# Salt Bridges Around a Greasy Groove: Redesigning a Three-Helix Binder

The target is a gamma-glutamylcyclotransferase family protein from an unclassified *Catenovulum*; the sequence may be one domain of it. The site mixes two kinds of chemistry. I19, I73, F74, F134 and I137 offer greasy surface, while R70, E75, E77 and K130 bring charge, and Y44, Y78 and Y131 can do some of both. A binder must bury the first group without leaving the second unsatisfied.

Target sequence: MTNIFTYGSLMYAPVWQTIVAGNYHSEPACLDGFIRYGVKNEEYPVVKPNPQAQTQGLIYFNVNSQDLTRLDIFEGEYYQRQTKNLVLAKGETIQADCYILKPDYYDISDNLDWSIQKFEQVGLQNFLAKYNGFNAIQSQ

The starting design is a 70-residue minibinder with three helices. Helix 2 supplies most of the modelled contacts: K28 pairs with target E75, V35 lies against I19, R70 and I73, and D39 and E42 both form salt bridges with R70. Helix 3 reaches the loop around E77.

Starting design: MLSREEIIEGMRKAAALVREKLDRAEFKAAYFVLVAYLDLLEQAPPDLRPEYERQFQELIAEAREAERNH

Predicted starting complex, target first:
Amino acid sequence: MTNIFTYGSLMYAPVWQTIVAGNYHSEPACLDGFIRYGVKNEEYPVVKPNPQAQTQGLIYFNVNSQDLTRLDIFEGEYYQRQTKNLVLAKGETIQADCYILKPDYYDISDNLDWSIQKFEQVGLQNFLAKYNGFNAIQSQ
Amino acid sequence: MLSREEIIEGMRKAAALVREKLDRAEFKAAYFVLVAYLDLLEQAPPDLRPEYERQFQELIAEAREAERNH
């Protein structure tokens, strides 16, 4: 059972529910000391260390080991899952695992702020259309 | 509830689709299909699980190697 902090596509139910089987409570949370950038030619972001930055996202609570395996598969080789302190909206601090861009792959980042607004308007639709593997298999 | 035959066909299609996505360097899409493969494996009758678990691990390793080297 592990808390998972998300800051990109996994914040959105249509994406999250495609990857995990369980139902989890979620709350807004802030990751201090990390900045959220886009990925070159992709719809999803990364986070990189930056002491002056903060990244807003969503914590999912008590994710089971089977769903953690699904998330680790989905995130692939560019990210490492690391435990960090997160600040909840009420000001409480809680630990959660975060998918942090590995230094060896920093060059995939476009180093531009990842726009939530652009993702909600266009990127999410493109992401769901491109990454629809389960429906393609099940449609038979 | 999927039948035995639907599970077998779904896994065959998923494996082929993973390889297609890897050939195109579409890694996120391949991982999406691999998550779906795992869902089918969890529904599989016990006699089918060893073979498909081995195939799943081979596909995961192939995908991760391809992404690392990209």
């Amino acid at each position: 059972m592990t808390n998972i902090f998300t800051y990109g596509s996994l914040m959105y139910a249509p994406v999250w529910q495609t990857i995990v089987a369980g139902n989890y409570h979620s709350e807004p949370a802030c990751l201090d000391g990390f900045i959220r950038y886009g990925v070159k030619n992709e719809e999803y972001p990364v986070v990189k260390p930056n002491p002056q930055a903060q990244t807003q996202g969503l914590i999912y609570f008590n994710v089971n080991s089977q769903d953690l395996t699904r998330l680790d598969i989905f995130e692939g080789e560019y990210y490492q899952r690391q435990t960090k302190n997160l600040v909840l909206a009420k000001g409480e601090t809680i630990q959660a695992d975060c998918y942090i861009l590995k230094p060896d792959y920093y060059d995939i980042s476009d180093n531009l702020d990842w726009s939530i607004q652009k993702f909600e308007q266009v990127g999410l639709q493109n992401f769901l259309a491109k990454y629809n593997g389960f429906n393609a298999i099940q449609s038979q | 509830m999927l039948s035995r035959e639907e599970i077998i066909e779904g896994m065959r299609k998923a494996a082929a689709l993973v390889r297609e996505k890897l050939d195109r360097a579409e890694f996120k899409a391949a991982y999406f299909v691999l998550v779906a493969y795992l869902d089918l494996l969890e529904q599989a009758p016990p006699d089918l699980r060893p073979e498909y678990e081995r195939q799943f691990q081979e596909l995961i390793a192939e995908a991760r190697e391809a992404e690392r080297n990209h």

Structures and outcomes alike were computed by a structure prediction model, not measured. Each design is compared with the best design so far, which is replaced only when predicted binding improves.

## E42D + E67R

In the starting design, binder E42 forms a salt bridge with target R70. E67, on helix 3, hydrogen-bonds to the backbone of E77 and packs against E77 and Y78. Together, the mutations left predicted binding greatly reduced. D42 kept its salt bridge, while R67 kept the packing and gained a hydrogen bond to Y78 but lost the one to the E77 backbone. That loss may matter, though K28 and Y31 also each lost a contact.

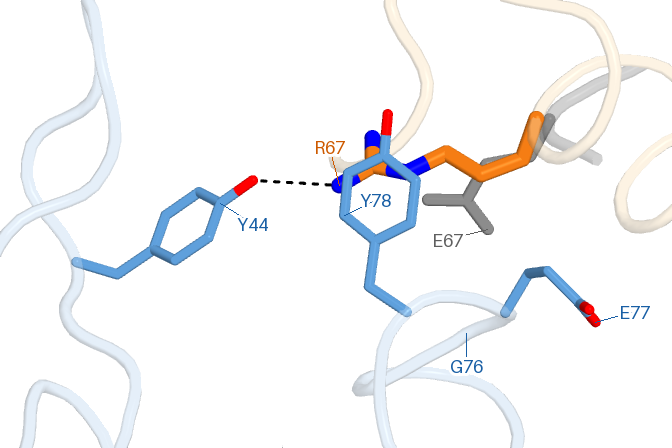
Close-up of E67R near target residues E77 and Y78, with the old side chain gray, the new one orange and the target blue. Each close-up shows one of several predicted models, with close polar atoms joined by dashes; the discussion ignores those that don't recur across predictions.

## K28G + F32Y

K28 packs against Y44, F74 and Y131, hydrogen-bonds to the backbone of F74 and E75, and forms a salt bridge with E75. F32 lies among T18, I19, F74 and Y131. The pair is computed to be strongly unfavorable. Y32 kept all of F32's contacts and added a hydrogen bond to T18, whereas G28 only grazed Y131. Glycine has no side chain to replace lysine's charge and reach, a likely reason for the drop.

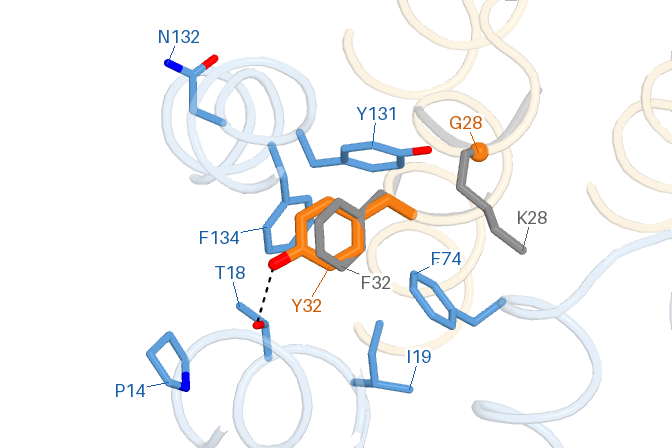
Close-up of K28G and F32Y near target residues F74, Y131 and T18.

## L2Y + R64I

L2, in a loop, has no lasting contact with the target. R64, on helix 3, packs against E77 and forms a salt bridge with it. Predicted binding was reduced. Y2 made only slight contact with Q138, and I64 had little left to do with E77. Isoleucine cannot pair with a carboxylate, so the lost salt bridge is a plausible cause.

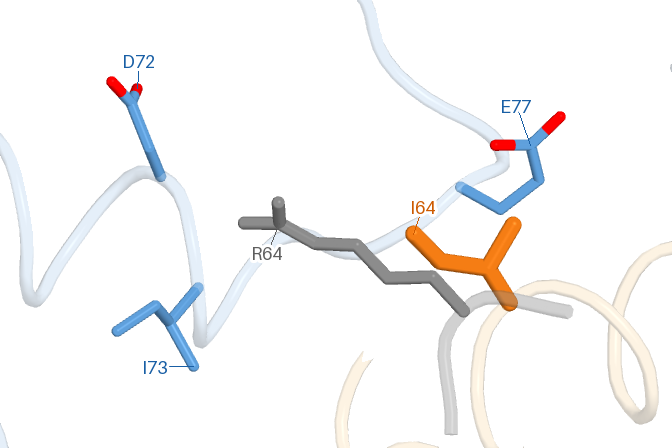
Close-up of R64I near target residues D72, I73 and E77.

## A29P + R64Q

A29 sits on helix 2 against Y131; R64 is the E77 partner just described. With both mutations, predicted binding was essentially unchanged, and the starting design stayed in place. P29 touched K130 as well as Y131, and Q64 packed against E77 and hydrogen-bonded to it. A neutral polar side chain may thus stand in for the arginine, although a compensating effect from A29P cannot be excluded.

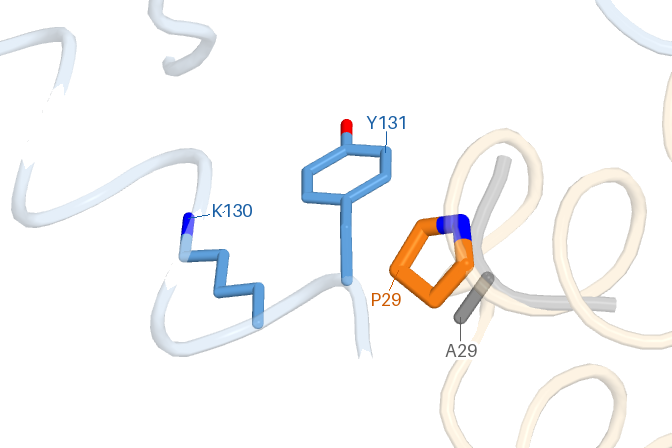
Close-up of A29P near target residues K130 and Y131.

## L2Y + F32N

L2 again starts without a lasting contact, and F32 again lies among T18, I19, F74 and Y131. This pair is predicted to be harmless, neither gaining nor losing appreciably. N32 gave up the packing on I19 and Y131, but hydrogen-bonded to T18 and touched F74 and G133. Y2 now packed against F134. These new contacts may offset the lost greasy ones; which mutation contributed what is unknown.

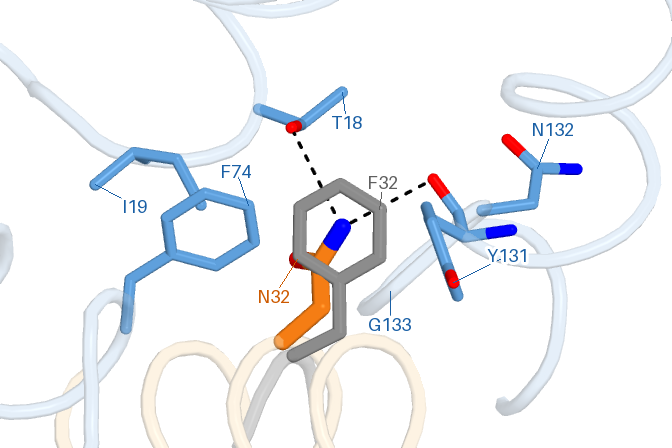
Close-up of F32N near target residues T18, F74, Y131 and G133.

## D39A + E42Y

Both D39 and E42 form salt bridges with target R70, one helical turn or so apart. Replacing the two together is predicted to be very harmful. The model gave no reliable placement for the new side chains, so no contacts can be compared. Neither alanine nor tyrosine carries a negative charge, which would leave R70 without its acidic partners.

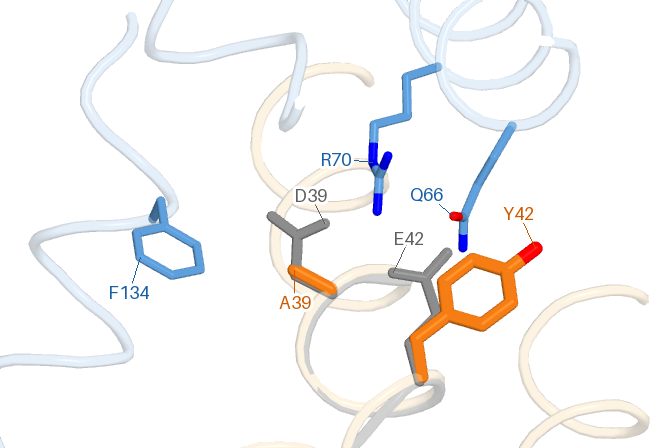
Close-up of D39A and E42Y near target residue R70, with the variant laid onto the earlier design's pose.

## E42D + E67Q

E42 holds R70; E67 hydrogen-bonds to the E77 backbone and packs against E77 and Y78. Here predicted binding was improved, and this double mutant became the best design so far. D42 kept the salt bridge and Q67 kept every contact of E67, although K28 lost its hydrogen bond to the E75 backbone. Glutamine removes a negative charge beside acidic E77, which may ease repulsion.

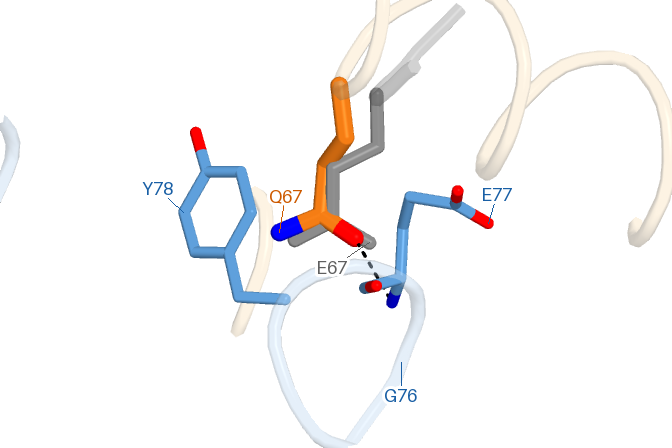
Close-up of E67Q near target residues G76, E77 and Y78.

## E20D + Q67K

E20, on helix 1, makes slight contact with Q140. Q67 holds the E77 backbone and packs against E77 and Y78. The combination is computed to be highly unfavorable. Neither new side chain could be placed reliably, so the contacts offer no explanation. An attractive charge opposite E77 was evidently not enough to preserve the predicted interface.

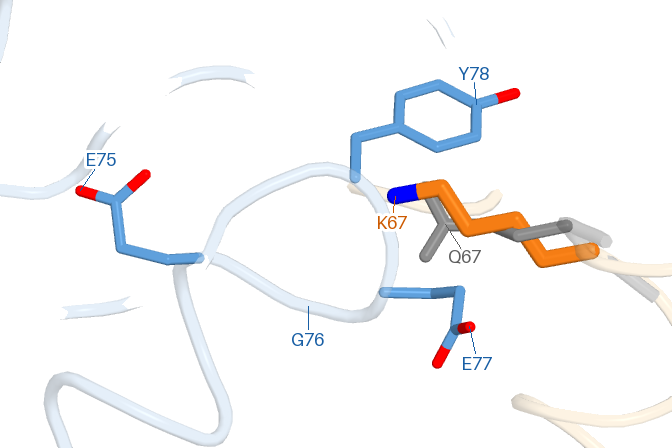
Close-up of Q67K near target residues E75, E77 and Y78.

## F32V + P46A

In the best design so far, F32 packs against T18, I19, F74, F127 and Y131. P46, on helix 3, has no lasting target contact. Predicted binding was improved, and both mutations were carried forward. V32 touched only F74 and Y131, and A46 remained away from the target. Fewer contacts do not explain a gain, and the two effects were not separated.

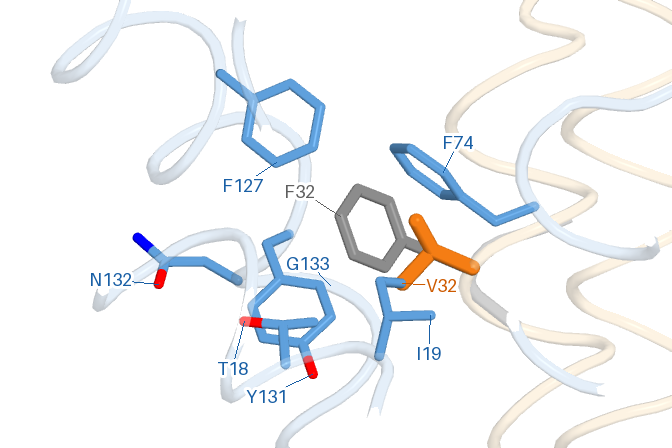
Close-up of F32V near target residues T18, I19, F74, F127 and Y131.

## V35W + L38K

V35 packs against R70 and I73, while nearby L38 lightly touches T69, R70 and I73. Predicted binding was greatly reduced by this pair. W35 actually gained contacts, including T69 and a hydrogen bond to the R70 backbone, but K38 lost its touch on the target and the D42–R70 salt bridge disappeared. Tryptophan's bulk, or a second positive charge near R70, may have disturbed that pairing.

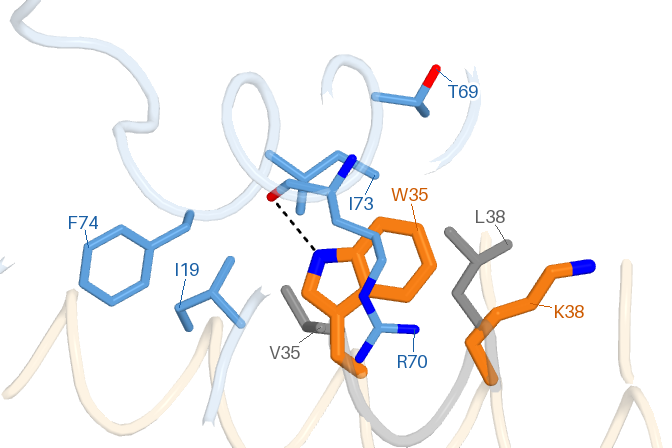
Close-up of V35W and L38K near target residues T69, R70 and I73.

## D42E + F56L

D42 forms the salt bridge with R70, and F56, on helix 3, packs against I73. Changing both is predicted to be helpful, giving a new best design so far. E42 preserved the salt bridge. L56 no longer held I73, but R64 gained a hydrogen bond to the backbone of D72. That new bond may help, though neither mutation can be credited alone.

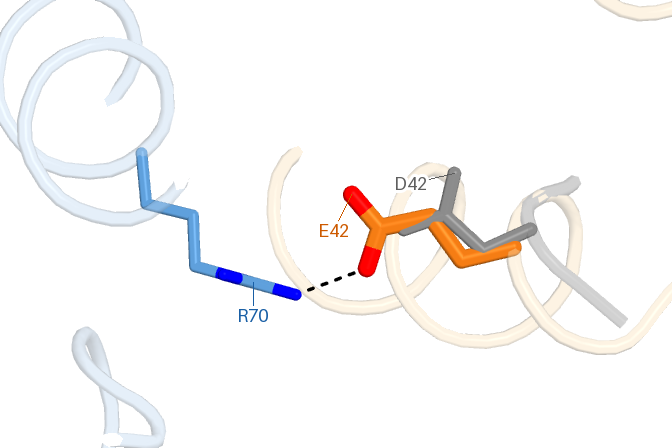
Close-up of D42E near target residue R70.

## F27L + V35L

F27 makes slight contact with Y78; V35 packs against I19, R70 and I73. The result is computed to be very unfavorable, even though both leucines kept the contacts of the residues they replaced. The losses lay elsewhere: L17 from A136, V33 from I137, and R64 from the D72 backbone. Leucine's extra size at position 35 may have shifted the helices slightly, but the contacts do not settle it.

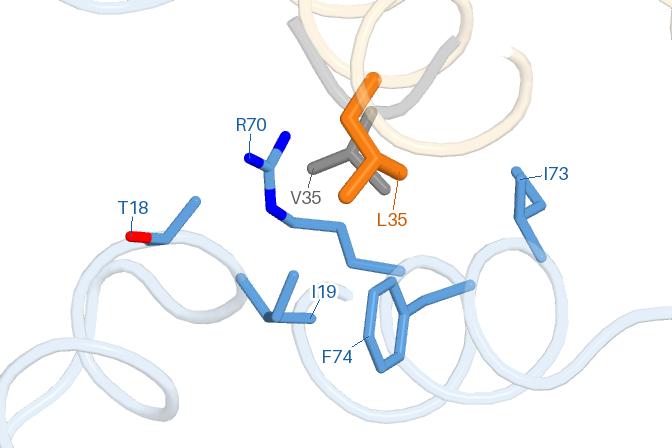
Close-up of V35L near target residues I19, R70 and I73.

## L38Q + Q67Y

L38 lightly touches T69, R70 and I73, and Q67 holds the E77 backbone while packing against E77 and Y78. Predicted binding fell sharply. With no trustworthy pose for either new side chain, the cause stays open; tyrosine's larger, aromatic side chain may simply not fit where glutamine did.

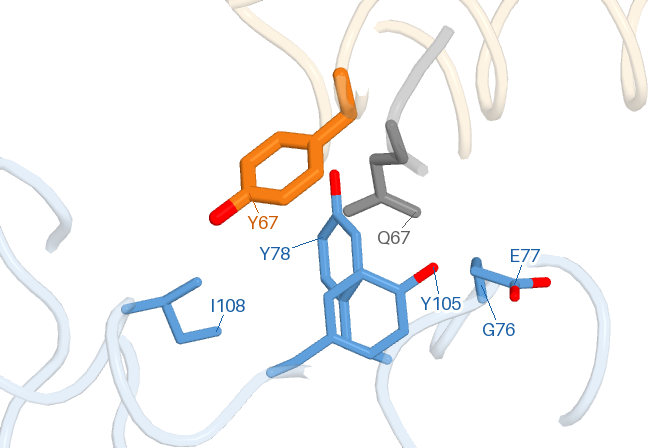
Close-up of Q67Y near target residues E77, Y78 and Y105.

## V32M + V35Q

V32 packs against F74 and Y131, and V35 against I19, R70 and I73. The double mutant is predicted to be harmful. M32 regained T18 and I19, while Q35 hydrogen-bonded to R70 and its backbone but no longer packed against I73. Placing a polar side chain in a greasy contact is a likely cost, one that the added hydrogen bonds did not repay.

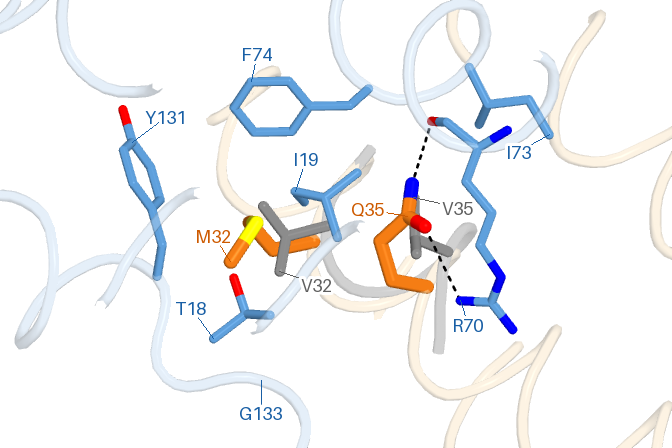
Close-up of V32M and V35Q near target residues I19, R70, I73 and F74.

## L17K + V35K

L17, on helix 1, packs against A136 and I137; V35 covers I19, R70 and I73. Introducing two lysines is computed to be severely unfavorable. K17 lost its target contacts. K35 hydrogen-bonded to the T18 backbone and still touched I19 and R70, but not I73. Charge in greasy surroundings, and near R70's like charge, probably contributes.

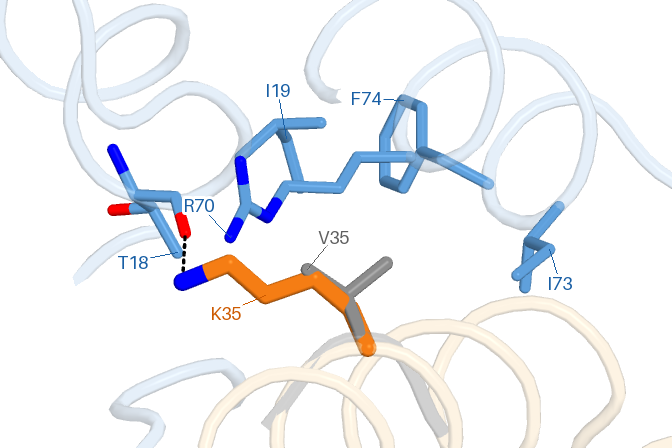
Close-up of V35K near target residues T18, I19, R70 and I73.

## V32F + Q67E

V32 packs against F74 and Y131, and Q67 holds the E77 loop. These mutations restore the starting residues at both positions. Predicted binding was reduced. F32 recovered T18, I19 and F127, and E67 kept all of Q67's contacts, so contact lists alone would mislead. The acid returned beside E77 may again add repulsion.

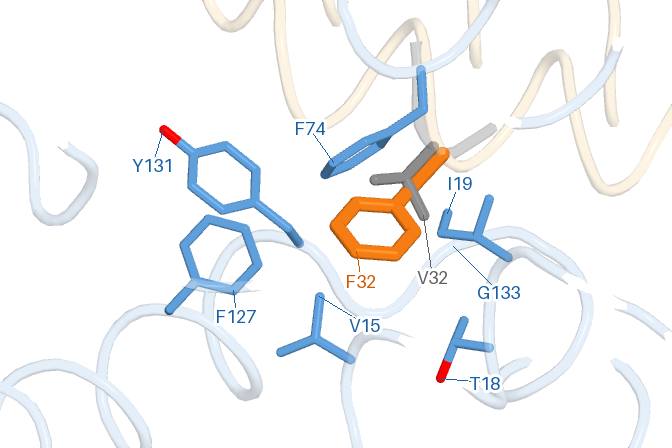
Close-up of V32F near target residues T18, I19, F74, F127 and Y131.

## L17I + E26D

L17 packs against A136 and I137, while E26, in a loop, has no lasting target contact. Predicted binding was essentially unchanged, so the best design so far stood. I17 kept I137 but lost A136, and D26 came only lightly near K130. Isoleucine is as greasy as leucine and similar in size, which fits a neutral result.

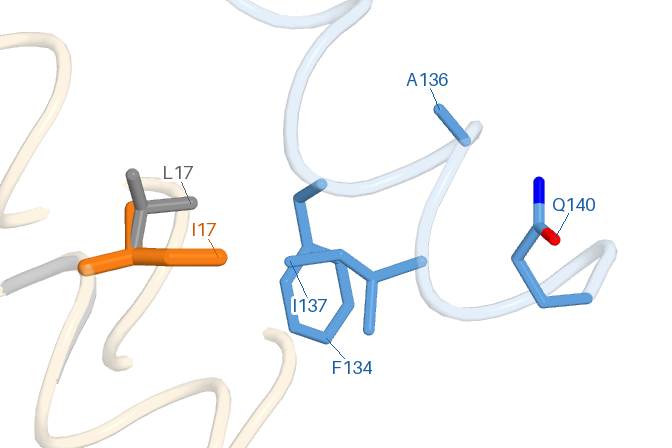
Close-up of L17I near target residues A136 and I137.

## V32Q + Q67Y

V32 packs against F74 and Y131; Q67 hydrogen-bonds to the E77 backbone and packs against E77 and Y78. Together, these mutations are predicted to be very harmful. Q32 hydrogen-bonded to T18 and the Y131 backbone but left F74, and Y67 touched only Y78. The lost hold on E77 is a plausible contributor.

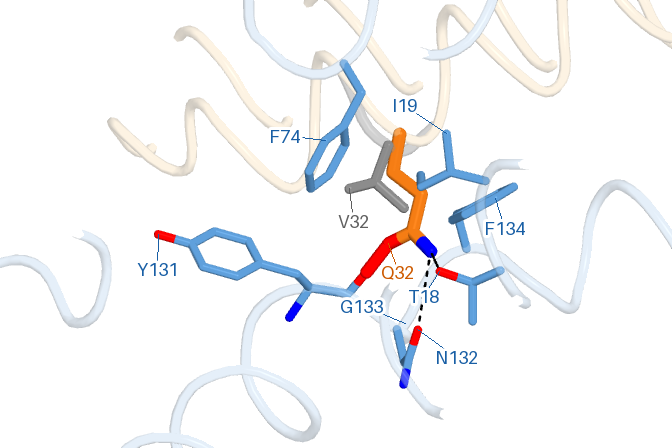
Close-up of V32Q near target residues T18, F74 and Y131.

## E42D + Q67M

E42 forms the salt bridge with R70, and Q67 holds the E77 loop. Predicted binding was greatly reduced. D42 kept the salt bridge and added a hydrogen bond to target Q66. M67 still packed against E77 and Y78, but methionine could not replace the hydrogen bond to the E77 backbone. R64 also lost its contacts with D72 and E77.

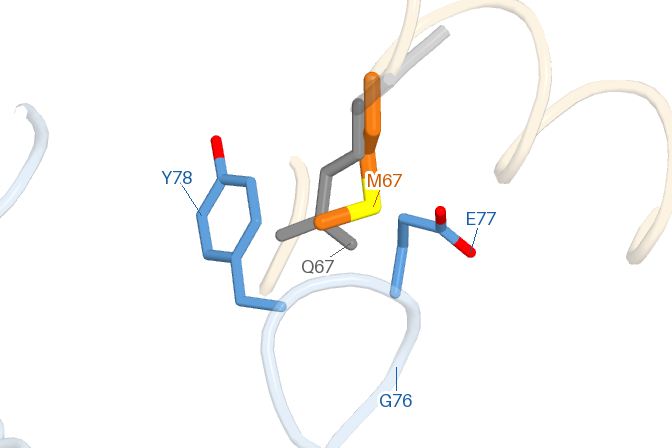
Close-up of Q67M near target residues E77 and Y78.

## The final design

The best design overall is the one that arose from D42E + F56L. Relative to the start it carries F32V, P46A, F56L and E67Q, with E42 restored. Its predicted binding is far better than the starting design's.

Final design: MLSREEIIEGMRKAAALVREKLDRAEFKAAYVVLVAYLDLLEQAPADLRPEYERQLQELIAEAREAQRNH

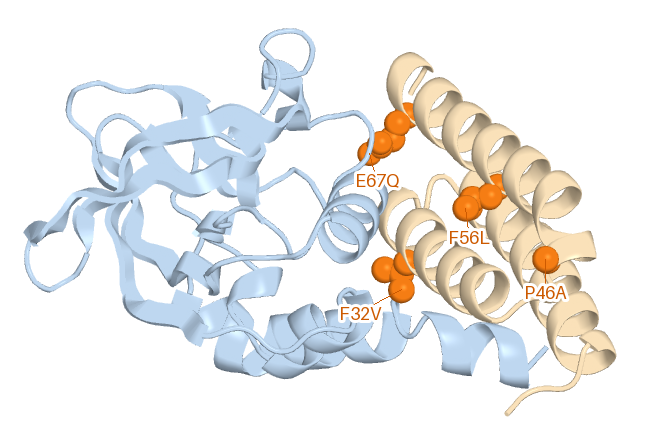
The whole final complex, with the target pale blue, the binder pale orange and the side chains that differ from the start shown as orange spheres.

## What this target wants from a binder

The predictions favor a greasy helix 2 flanked by well-placed charge. At position 35, valine against I19, R70 and I73 is the safest choice: tryptophan, leucine, glutamine and lysine all accompanied losses, though always beside another mutation. Position 32 is more forgiving. Valine appeared in the best designs and asparagine was harmless in its pair, so filling more space there is not a reliable goal.

R70 wants acids. Aspartate and glutamate at position 42 both held it, and losing the acids at 39 and 42 together was costly. K28 appears valuable opposite E75, although its removal was tested only alongside F32Y.

Around E77, position 67 favors glutamine, which hydrogen-bonds to the backbone without adding negative charge. Arginine, lysine, tyrosine and methionine there all came with large predicted losses. Position 64 favors a side chain that can hydrogen-bond, arginine or perhaps glutamine, over isoleucine. On helix 1, position 17 favors a greasy residue facing I137, and lysine is best avoided.

Most of these mutations were tested in pairs, so single mutations would be the natural next check, followed by experiment.